Student: The target is DNA polymerase subunit beta from the Bacillus cereus group. The site is a loop and its neighbouring helices, and the binder is an antibody Fv.

Target sequence: MKGISHWLQSSLIKIQSALKANDELKASYIVQTSTWTLLEGIWAINNKPVPPAGSVLKYIQTLPNKPIHLDALLNKLFLDDTKDRIKAAIELIEWVLHK

Starting antibody: VH: DVQLQESGPSLVKPSQTLSLTCSVTGDSKRIPYASWIRKFPGNRLEYMGYVFSSYFDVYNPSLKSRISITRDTSKNQYYLDLNSVTTEDTATYYCANSDGDYWGQGTLVTVSA VL: DIVLTQSPATLSVTPGNSVSLSCRASQSINDNVHWYQQKSHESPRLLIKFANNLDSGIPSRFSGSGSGTDFTLSINSVETEDFGMYFCQQGKGYPLTFGGGTKLEIK

Structure prediction before any mutation:
């Protein structure tokens, strides 16, 4: 949990710095490289080991401690345009860091 | 425990900006951000939006041109500005945490000439 | 927008009897429905998350069921403190939306 938290804090700072510099490509890249660690964080909050990558999204629905609008956030993170993906990532990272 | 409390004017004239504050006290580290929800006469609830960074917000598209939500993390306060109000904006305004398990008491705002 | 339709609009019940409240979504929302209670002059209170998970501190007479588009809140042996409004909310898609509510009142 501490390693995940430190990694996500660093990612959040870098994403926000890239957005302040109007560097959407860099922000999007950091979001993409942070996504697995973010999913690991959600599982860690529930005190459960993360499932294999091919099933993590299937079983995330069974977690009791998750944002009430997690499905909406996951849809933005994986299916929407670049700006919405970055927004969803920041929101999920903040949720994990405050738990 | 966490407490949320709404404050602001109870009466606003049409065409003016409605401005409300949500103050978070207690164990505020468990509230990453707060959302604004309003309840119209007739018991209809509308999710208005929230903010989670200095650069990003999530707004209900029906309010997108009129709404602004901001925060001051040093004061644990969240602000709602709703521009160009009409009598149809008369409602009880609530702030709540993102998980929906902590709500403020609500503040009735009447929009009337 | 995902529309949630609650029925009935008003439900009159004698304390001690059991009731079921319906919430129907305009498209599948899997289990991403949450139930709130709001008594007169109070703020909404979260009862159930993700269709069937009782929130902490909520009496066991409350239960939820359903998936996809059809969801039910059940109250076993209604108590006088249970009268008020009940709302469902979906978290599947933006904007997040609420149902129109069911008023539970004394018969």
């Amino acid at each position: 949990m501490k390693g995940i938290s430190h990694w996500l804090q660093s990612s959040l700072i870098k994403i926000q710095s890239a957005l302040k510099a109007n560097d959407e490509l860099k922000a999007s890249y950091i979001v993409q490289t942070s996504t697995w660690t973010l999913l690991e964080g959600i599982w860690a909050i529930n005190n459960k080991p993360v499932p294999p990558a091919g099933s993590v999204l299937k079983y995330i629905q069974t977690l009791p401690n998750k944002p009430i609008h997690l499905d909406a956030l996951l849809n933005k993170l994986f299916l929407d345009d670049t700006k919405d993906r970055i927004k969803a990532a920041i929101e999920l990272i903040e949720w994990v860091l405050h738990k | 425990d966490v407490q949320l409390q709404e404050s602001g004017p109870s009466l606003v004239k049409p065409s003016q900006t409605l401005s409300l504050t949500c103050s978070v006290t207690g164990d505020s580290k468990r509230i990453p951000y707060a959302s604004w929800i309003r309840k119209f006469p007739g018991n209809r609830l509308e999710y208005m939006g929230y903010v989670f960074s200095s650069y990003f917000d999530v707004y209900n598209p029906s309010l997108k041109s009129r709404i602004s939500i901001t925060r001051d993390t040093s004061k644990n306060q969240y602000y709602l500005d709703l521009n160009s109000v009409t009598t149809e904006d008369t409602a009880t305004y609530y702030c709540a945490n993102s998980d929906g398990d902590y709500w403020g008491q609500g503040t009735l705002v009447t929009v009337s000439a | 927008d995902i529309v949630l339709t609650q029925s009935p609009a008003t439900l009159s019940v004698t304390p001690g009897n059991s009731v079921s409240l319906s919430c129907r979504a305009s498209q599948s929302i899997n289990d991403n429905v949450h139930w709130y209670q709001q008594k007169s002059h109070e703020s909404p209170r979260l009862l159930i998350k993700f269709a069937n998970n009782l929130d902490s501190g909520i009496p066991s007479r409350f239960s939820g069921s359903g998936s996809g588009t059809d969801f039910t809140l059940s109250i076993n042996s209604v108590e006088t403190e249970d009268f008020g409004m009940y709302f469902c909310q979906q978290g599947k898609g933006y904007p997040l939306t609420f149902g129109g509510g069911t008023k539970l009142e004394i018969k």

Tutor: Every structure and binding change here is computed, not measured. HC and LC mark the antibody's heavy and light chain residues, numbered sequentially along each chain; unmarked residues are the target's. Each step is compared with the best design so far.

Student: Do LC Ile29Leu and LC Gly91Lys leave affinity intact?

Tutor: No, predicted affinity drops. Neither the starting antibody nor this variant can be placed reliably on the target, so contacts cannot explain it. The starting design stays.

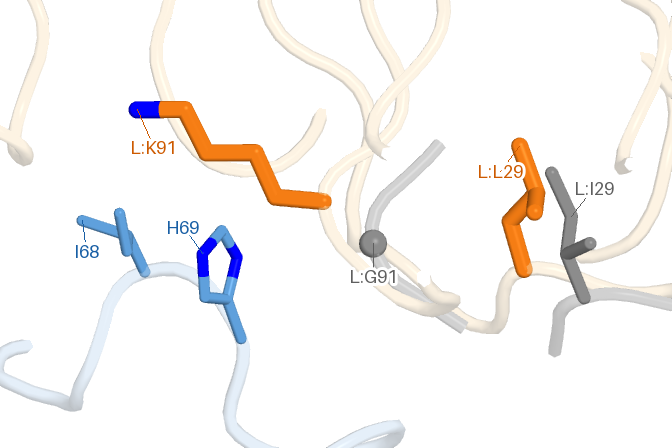
LC Ile29Leu and LC Gly91Lys with target Ile68 and His69, old side chains in gray, new ones in orange and target residues in blue. These views use one predicted model apiece and draw its polar contacts as dashes; only those that persist from model to model count as bonds in the text.

Student: Rate HC Ser98Tyr with HC Gly100Tyr: helps, hurts, or neutral?

Tutor: Helps, by prediction, and both carry forward. The antibody now has a defined pose. In CDR-H3, HC Tyr98 lies against Pro67, His69, Glu91 and Trp95 and hydrogen-bonds to Glu91, while HC Tyr100 covers Ile68. The rings plausibly supply surface that serine and glycine lack, though their contributions cannot be separated.

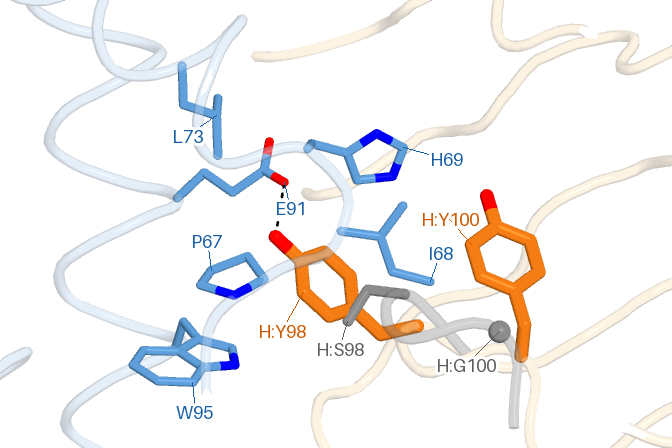
HC Ser98Tyr and HC Gly100Tyr with target Pro67, Ile68, His69, Glu91 and Trp95.

Student: Is the HC Pro32Leu variant predicted to be the better binder?

Tutor: Yes, predicted better, so it is kept. Proline at this CDR-H1 position touches His98; leucine also reaches Trp95, whose indole ring probably suits the longer hydrophobic side chain. Hydrogen bonds also form from the HC Lys29 backbone to His98, and from HC Tyr50 and HC Tyr98 to His69.

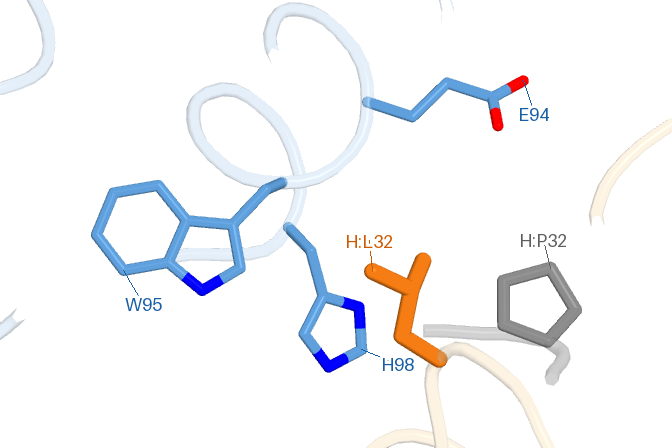
HC Pro32Leu with target Glu94, Trp95 and His98.

Student: HC Phe56Tyr with LC Phe50Leu: keep or toss, binding-wise?

Tutor: Toss; modelled binding worsens. In CDR-H2, HC Tyr56 retains Leu19, Lys87 and Ile90 and adds Ile86. In CDR-L2, LC Leu50 holds Lys66 but loses Ile68. Uncovering that hydrophobic residue may be the cost, but either substitution could be responsible.

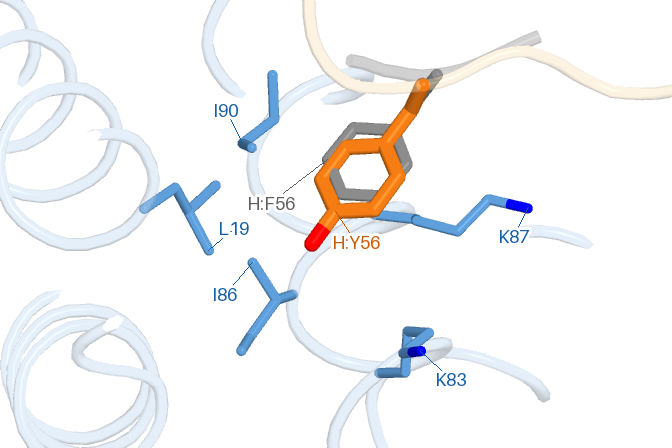
HC Phe56Tyr with target Leu19, Ile86, Lys87 and Ile90.

Student: Does affinity survive LC Gly91Arg?

Tutor: No, predicted affinity falls sharply, and glycine stays. This CDR-L3 glycine only grazes Ile68, His69 and Ala72, yet with arginine the antibody no longer has a reliable pose. There is probably too little room beside the target loop for a long, charged side chain.

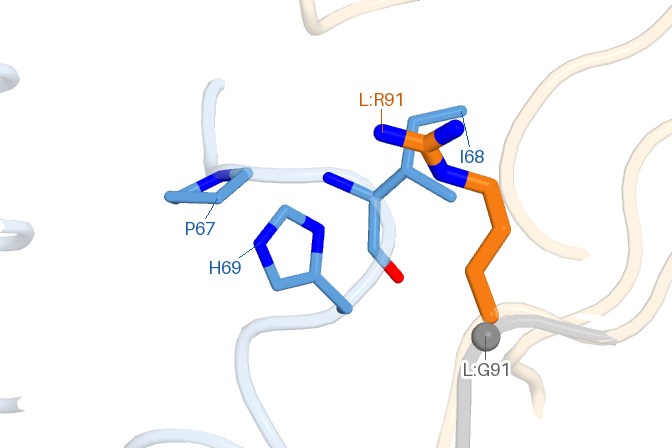
LC Gly91Arg laid onto the earlier design's pose, with target Pro67, Ile68 and His69.

Student: How do LC Gly93Leu and LC Tyr94Trp rate together?

Tutor: Neutral in the prediction, so neither is adopted. In CDR-L3, LC Leu93 brushes Asn75 as well as Ala72. LC Tyr94 rests against His69, Ala72 and Lys76, whereas tryptophan only skims Ala72. New contacts elsewhere, HC Ser53 with Glu94 and LC Lys49 with Ile68, may offset that loss.

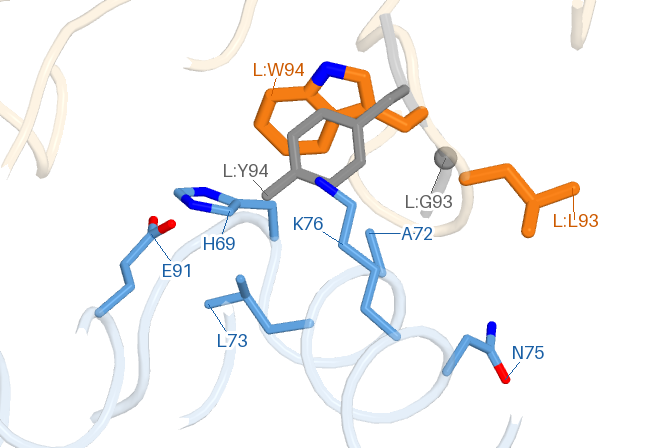
LC Gly93Leu and LC Tyr94Trp with target His69, Ala72, Asn75 and Lys76.

Student: Is LC Gly91Ser expected to bind better?

Tutor: Yes, predicted better, and it carries forward. Where glycine hardly makes contact, serine nestles against Ile68 and His69 and hydrogen-bonds to the Ile68 backbone. It seems small enough to fit where arginine does not, while offering a hydroxyl. Next door, LC Lys92 trades packing on Asp71 and a backbone bond with Ala72 for a salt bridge to Asp71.

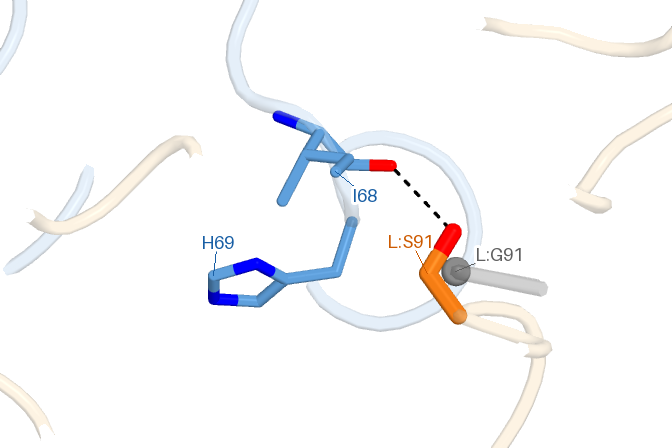
LC Gly91Ser with target Ile68 and His69.

Student: Keep or toss HC Phe56Ser?

Tutor: Either; computed binding is about the same, so phenylalanine stays. Its ring touches Leu19, Ile86, Lys87 and Ile90, while serine meets only Lys87. Covering that hydrophobic patch apparently adds little.

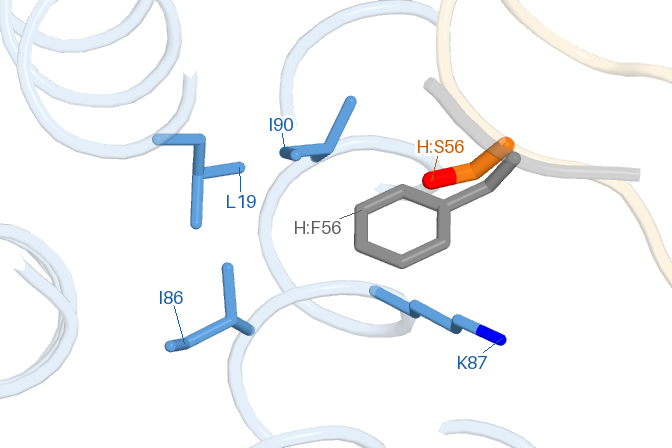
HC Phe56Ser with target Leu19, Ile86, Lys87 and Ile90.

Student: Do HC Phe52Leu and HC Phe56Leu leave affinity unchanged?

Tutor: No, predicted affinity actually increases, and both join the best design so far. In CDR-H2, HC Leu52 keeps Ile90 and Glu91 but releases Lys87, and HC Leu56 keeps only Lys87. With contacts mostly shrinking, the gain has no clear explanation. Smaller side chains may let the loop settle better, but neither substitution can take sole credit.

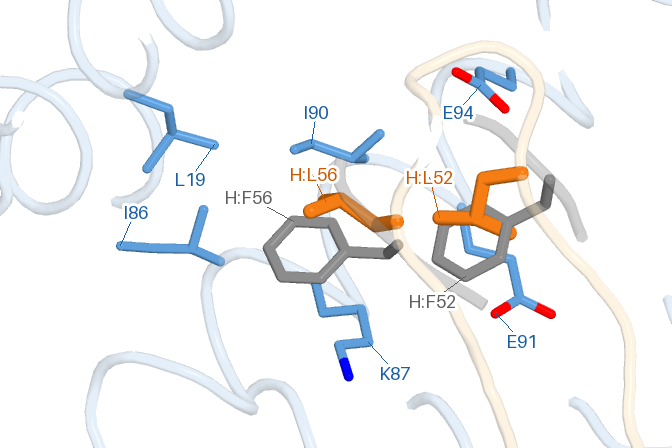
HC Phe52Leu and HC Phe56Leu with target Leu19, Lys87, Ile90 and Glu91.

Student: Does HC Val58Thr help, hurt, or do neither?

Tutor: It hurts predicted binding and is dropped. This CDR-H2 valine lightly touches Lys76 and Glu91; threonine, similar in shape but polar, brushes only Lys76. The cost may be indirect, since LC Ser91 loses its packing against Ile68, as does LC Lys92 against Asp71.

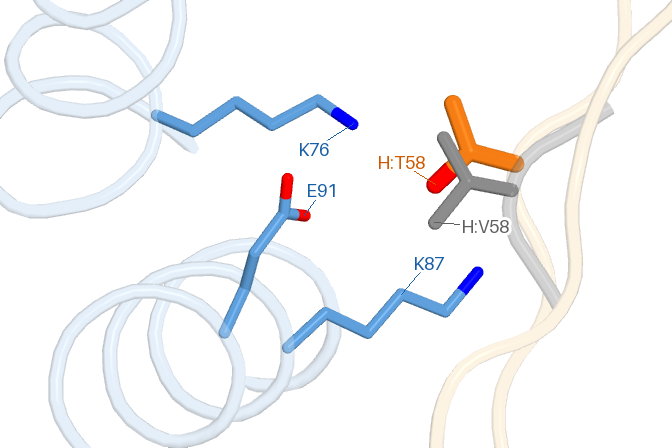
HC Val58Thr with target Lys76, Lys87 and Glu91.

Student: Is HC Val58Pro predicted to be the better binder?

Tutor: No, predicted far worse, so valine stays. Proline makes no lasting target contact, and hydrogen bonds from the HC Asp57 backbone to Lys87 and from HC Tyr50 to His69 disappear. Proline restricts the backbone and lacks an amide hydrogen, so it may distort this strand, outweighing new bonds elsewhere.

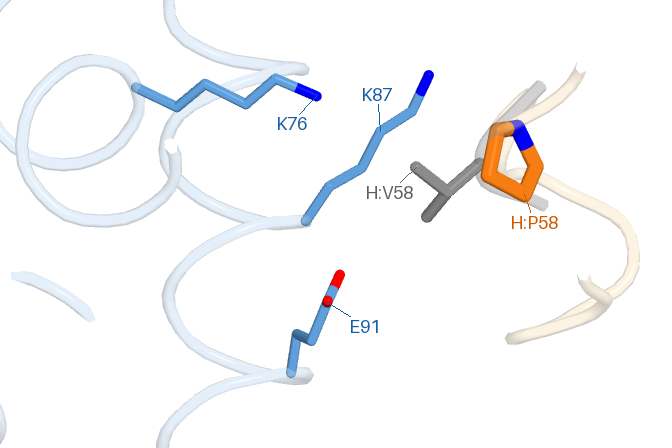
HC Val58Pro with target Lys76, Lys87 and Glu91.

Student: HC Tyr33Gly with HC Asp101Gly: keep or toss?

Tutor: Toss; expected binding worsens. In CDR-H1, HC Tyr33 leans on Glu94 and hydrogen-bonds to it, and glycine does neither. HC position 101, in CDR-H3, has no stable target contact either way. Losing tyrosine is the visible suspect, although either glycine could also loosen its loop.

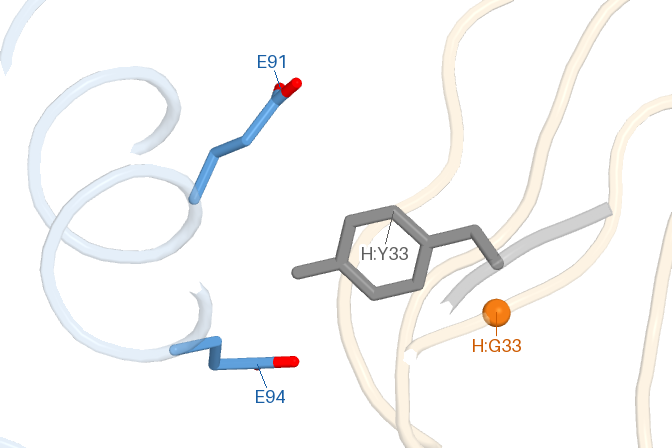
HC Tyr33Gly with target Glu91 and Glu94.

Student: Does HC Leu32Tyr leave affinity intact?

Tutor: No, predicted affinity drops steeply, and leucine remains. Tyrosine still meets Glu94 and His98 but loses Trp95. Proline misses Trp95 too, which suggests that a shape fitting against this tryptophan matters more than bulk.

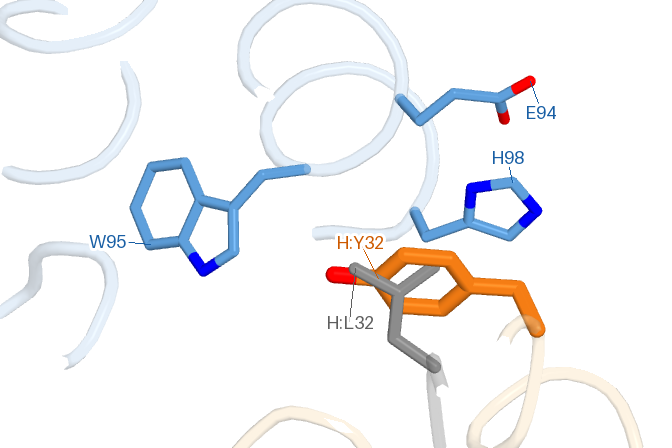
HC Leu32Tyr with target Glu94, Trp95 and His98.

Student: Rate HC Leu52Lys: helps, hurts, or neutral?

Tutor: Hurts badly in the prediction, so it is discarded. Lysine leaves Ile90 and Glu91 for a salt bridge with Glu94, and the hydrogen bonds from HC Tyr50 to His69 and HC Asp57 to Lys87 vanish. A new charge pair apparently cannot replace leucine's nonpolar fit.

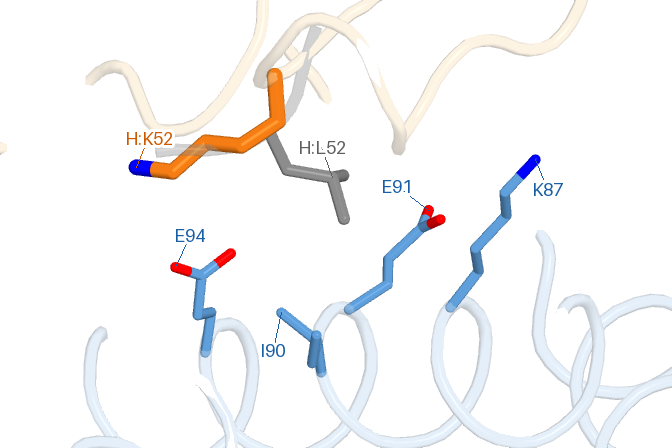
HC Leu52Lys with target Lys87, Ile90, Glu91 and Glu94.

Student: Is the LC Asn53Gln variant predicted to bind better?

Tutor: No, predicted comparable, and asparagine stays. Neither amide at this CDR-L2 position holds on to the target, so the extra length probably changes little.

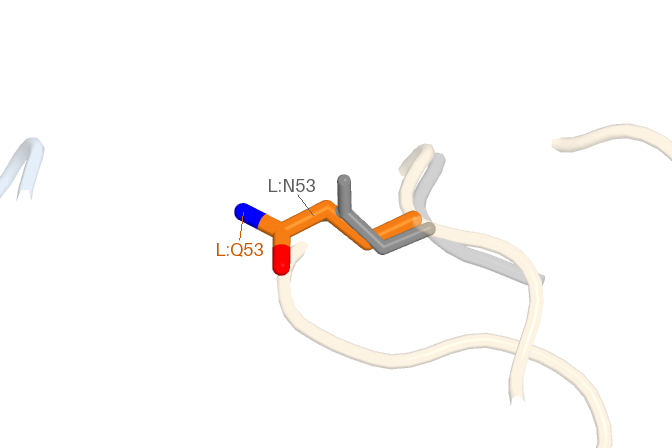
LC Asn53Gln, with no target residue near enough to draw.

Student: HC Leu52Phe with HC Tyr100Lys: keep or toss?

Tutor: Toss; computed binding worsens. HC Phe52 regains Lys87 alongside Ile90 and Glu91, while HC Lys100 gives up tyrosine's contact with Ile68. Losing that cover may matter, but the step also reverses part of an earlier gain, so the cause is uncertain.

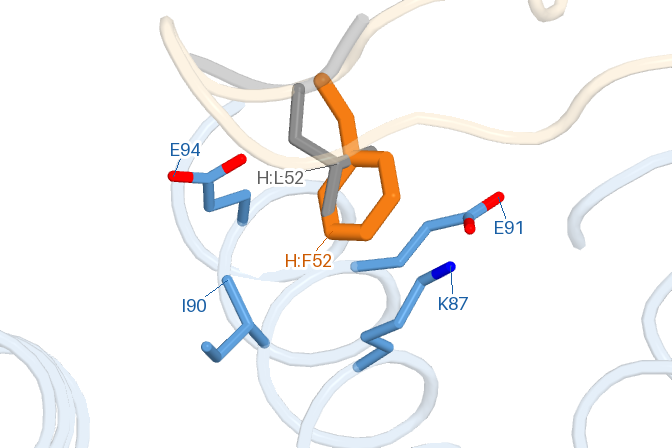
HC Leu52Phe with target Lys87, Ile90, Glu91 and Glu94.

Student: Does affinity hold with HC Leu52Ala?

Tutor: No, predicted affinity drops, so leucine is retained. Alanine loses Ile90 and scarcely reaches Glu91 and Glu94, and the same hydrogen bonds disappear as with lysine. A methyl group seems too short to brace CDR-H2 against the helix.

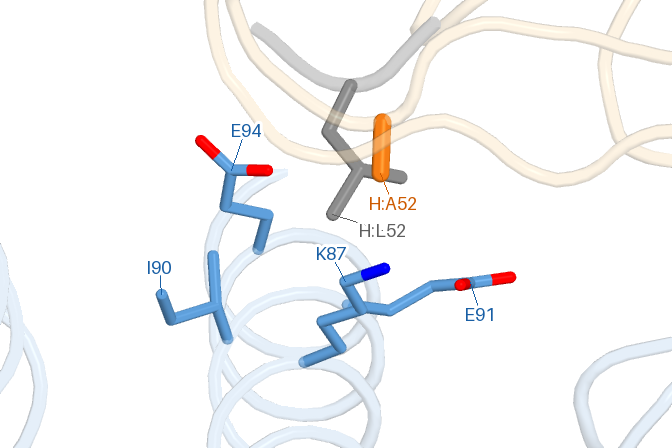
HC Leu52Ala with target Lys87, Ile90, Glu91 and Glu94.

Student: Which design is best overall?

Tutor: The one carrying HC Pro32Leu, HC Phe52Leu, HC Phe56Leu, HC Ser98Tyr, HC Gly100Tyr and LC Gly91Ser. It is predicted to bind far better than the start, with a confidently modelled interface.

Its sequence: VH: DVQLQESGPSLVKPSQTLSLTCSVTGDSKRILYASWIRKFPGNRLEYMGYVLSSYLDVYNPSLKSRISITRDTSKNQYYLDLNSVTTEDTATYYCANYDYDYWGQGTLVTVSA VL: DIVLTQSPATLSVTPGNSVSLSCRASQSINDNVHWYQQKSHESPRLLIKFANNLDSGIPSRFSGSGSGTDFTLSINSVETEDFGMYFCQQSKGYPLTFGGGTKLEIK

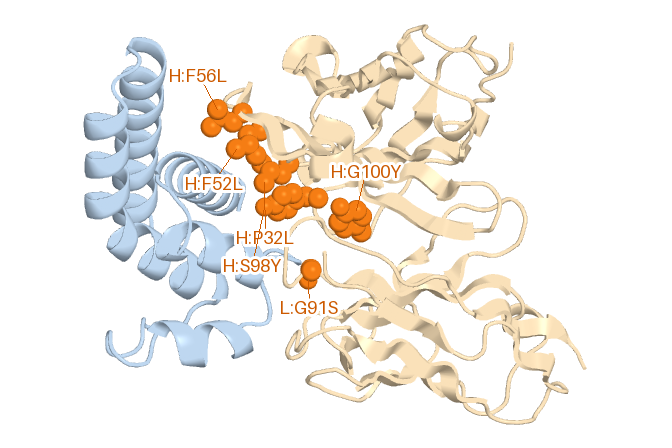
The whole final complex, with the target pale blue, the binder pale orange and side chains that differ from the start as orange spheres.

Student: What does this target want from a binder?

Tutor: At the target loop, the predictions favor aromatic cover and hydrogen bonds. HC Tyr98 bridges Pro67 and His69 to Glu91 and Trp95, with HC Tyr50 also bonding to His69 and Glu91. HC Tyr100 and LC Phe50 cover Ile68, and the small, polar LC Ser91 reaches its backbone.

Along the helix, they favor medium-sized hydrophobic side chains, HC Leu32 against Trp95 and HC Leu52 against Ile90, with HC Tyr33 bonding to Glu94. HC position 56 and LC position 53 appear more forgiving.

They argue against a long, positive side chain at LC position 91, tyrosine at HC position 32, lysine or alanine at HC position 52, and threonine or especially proline in place of HC Val58.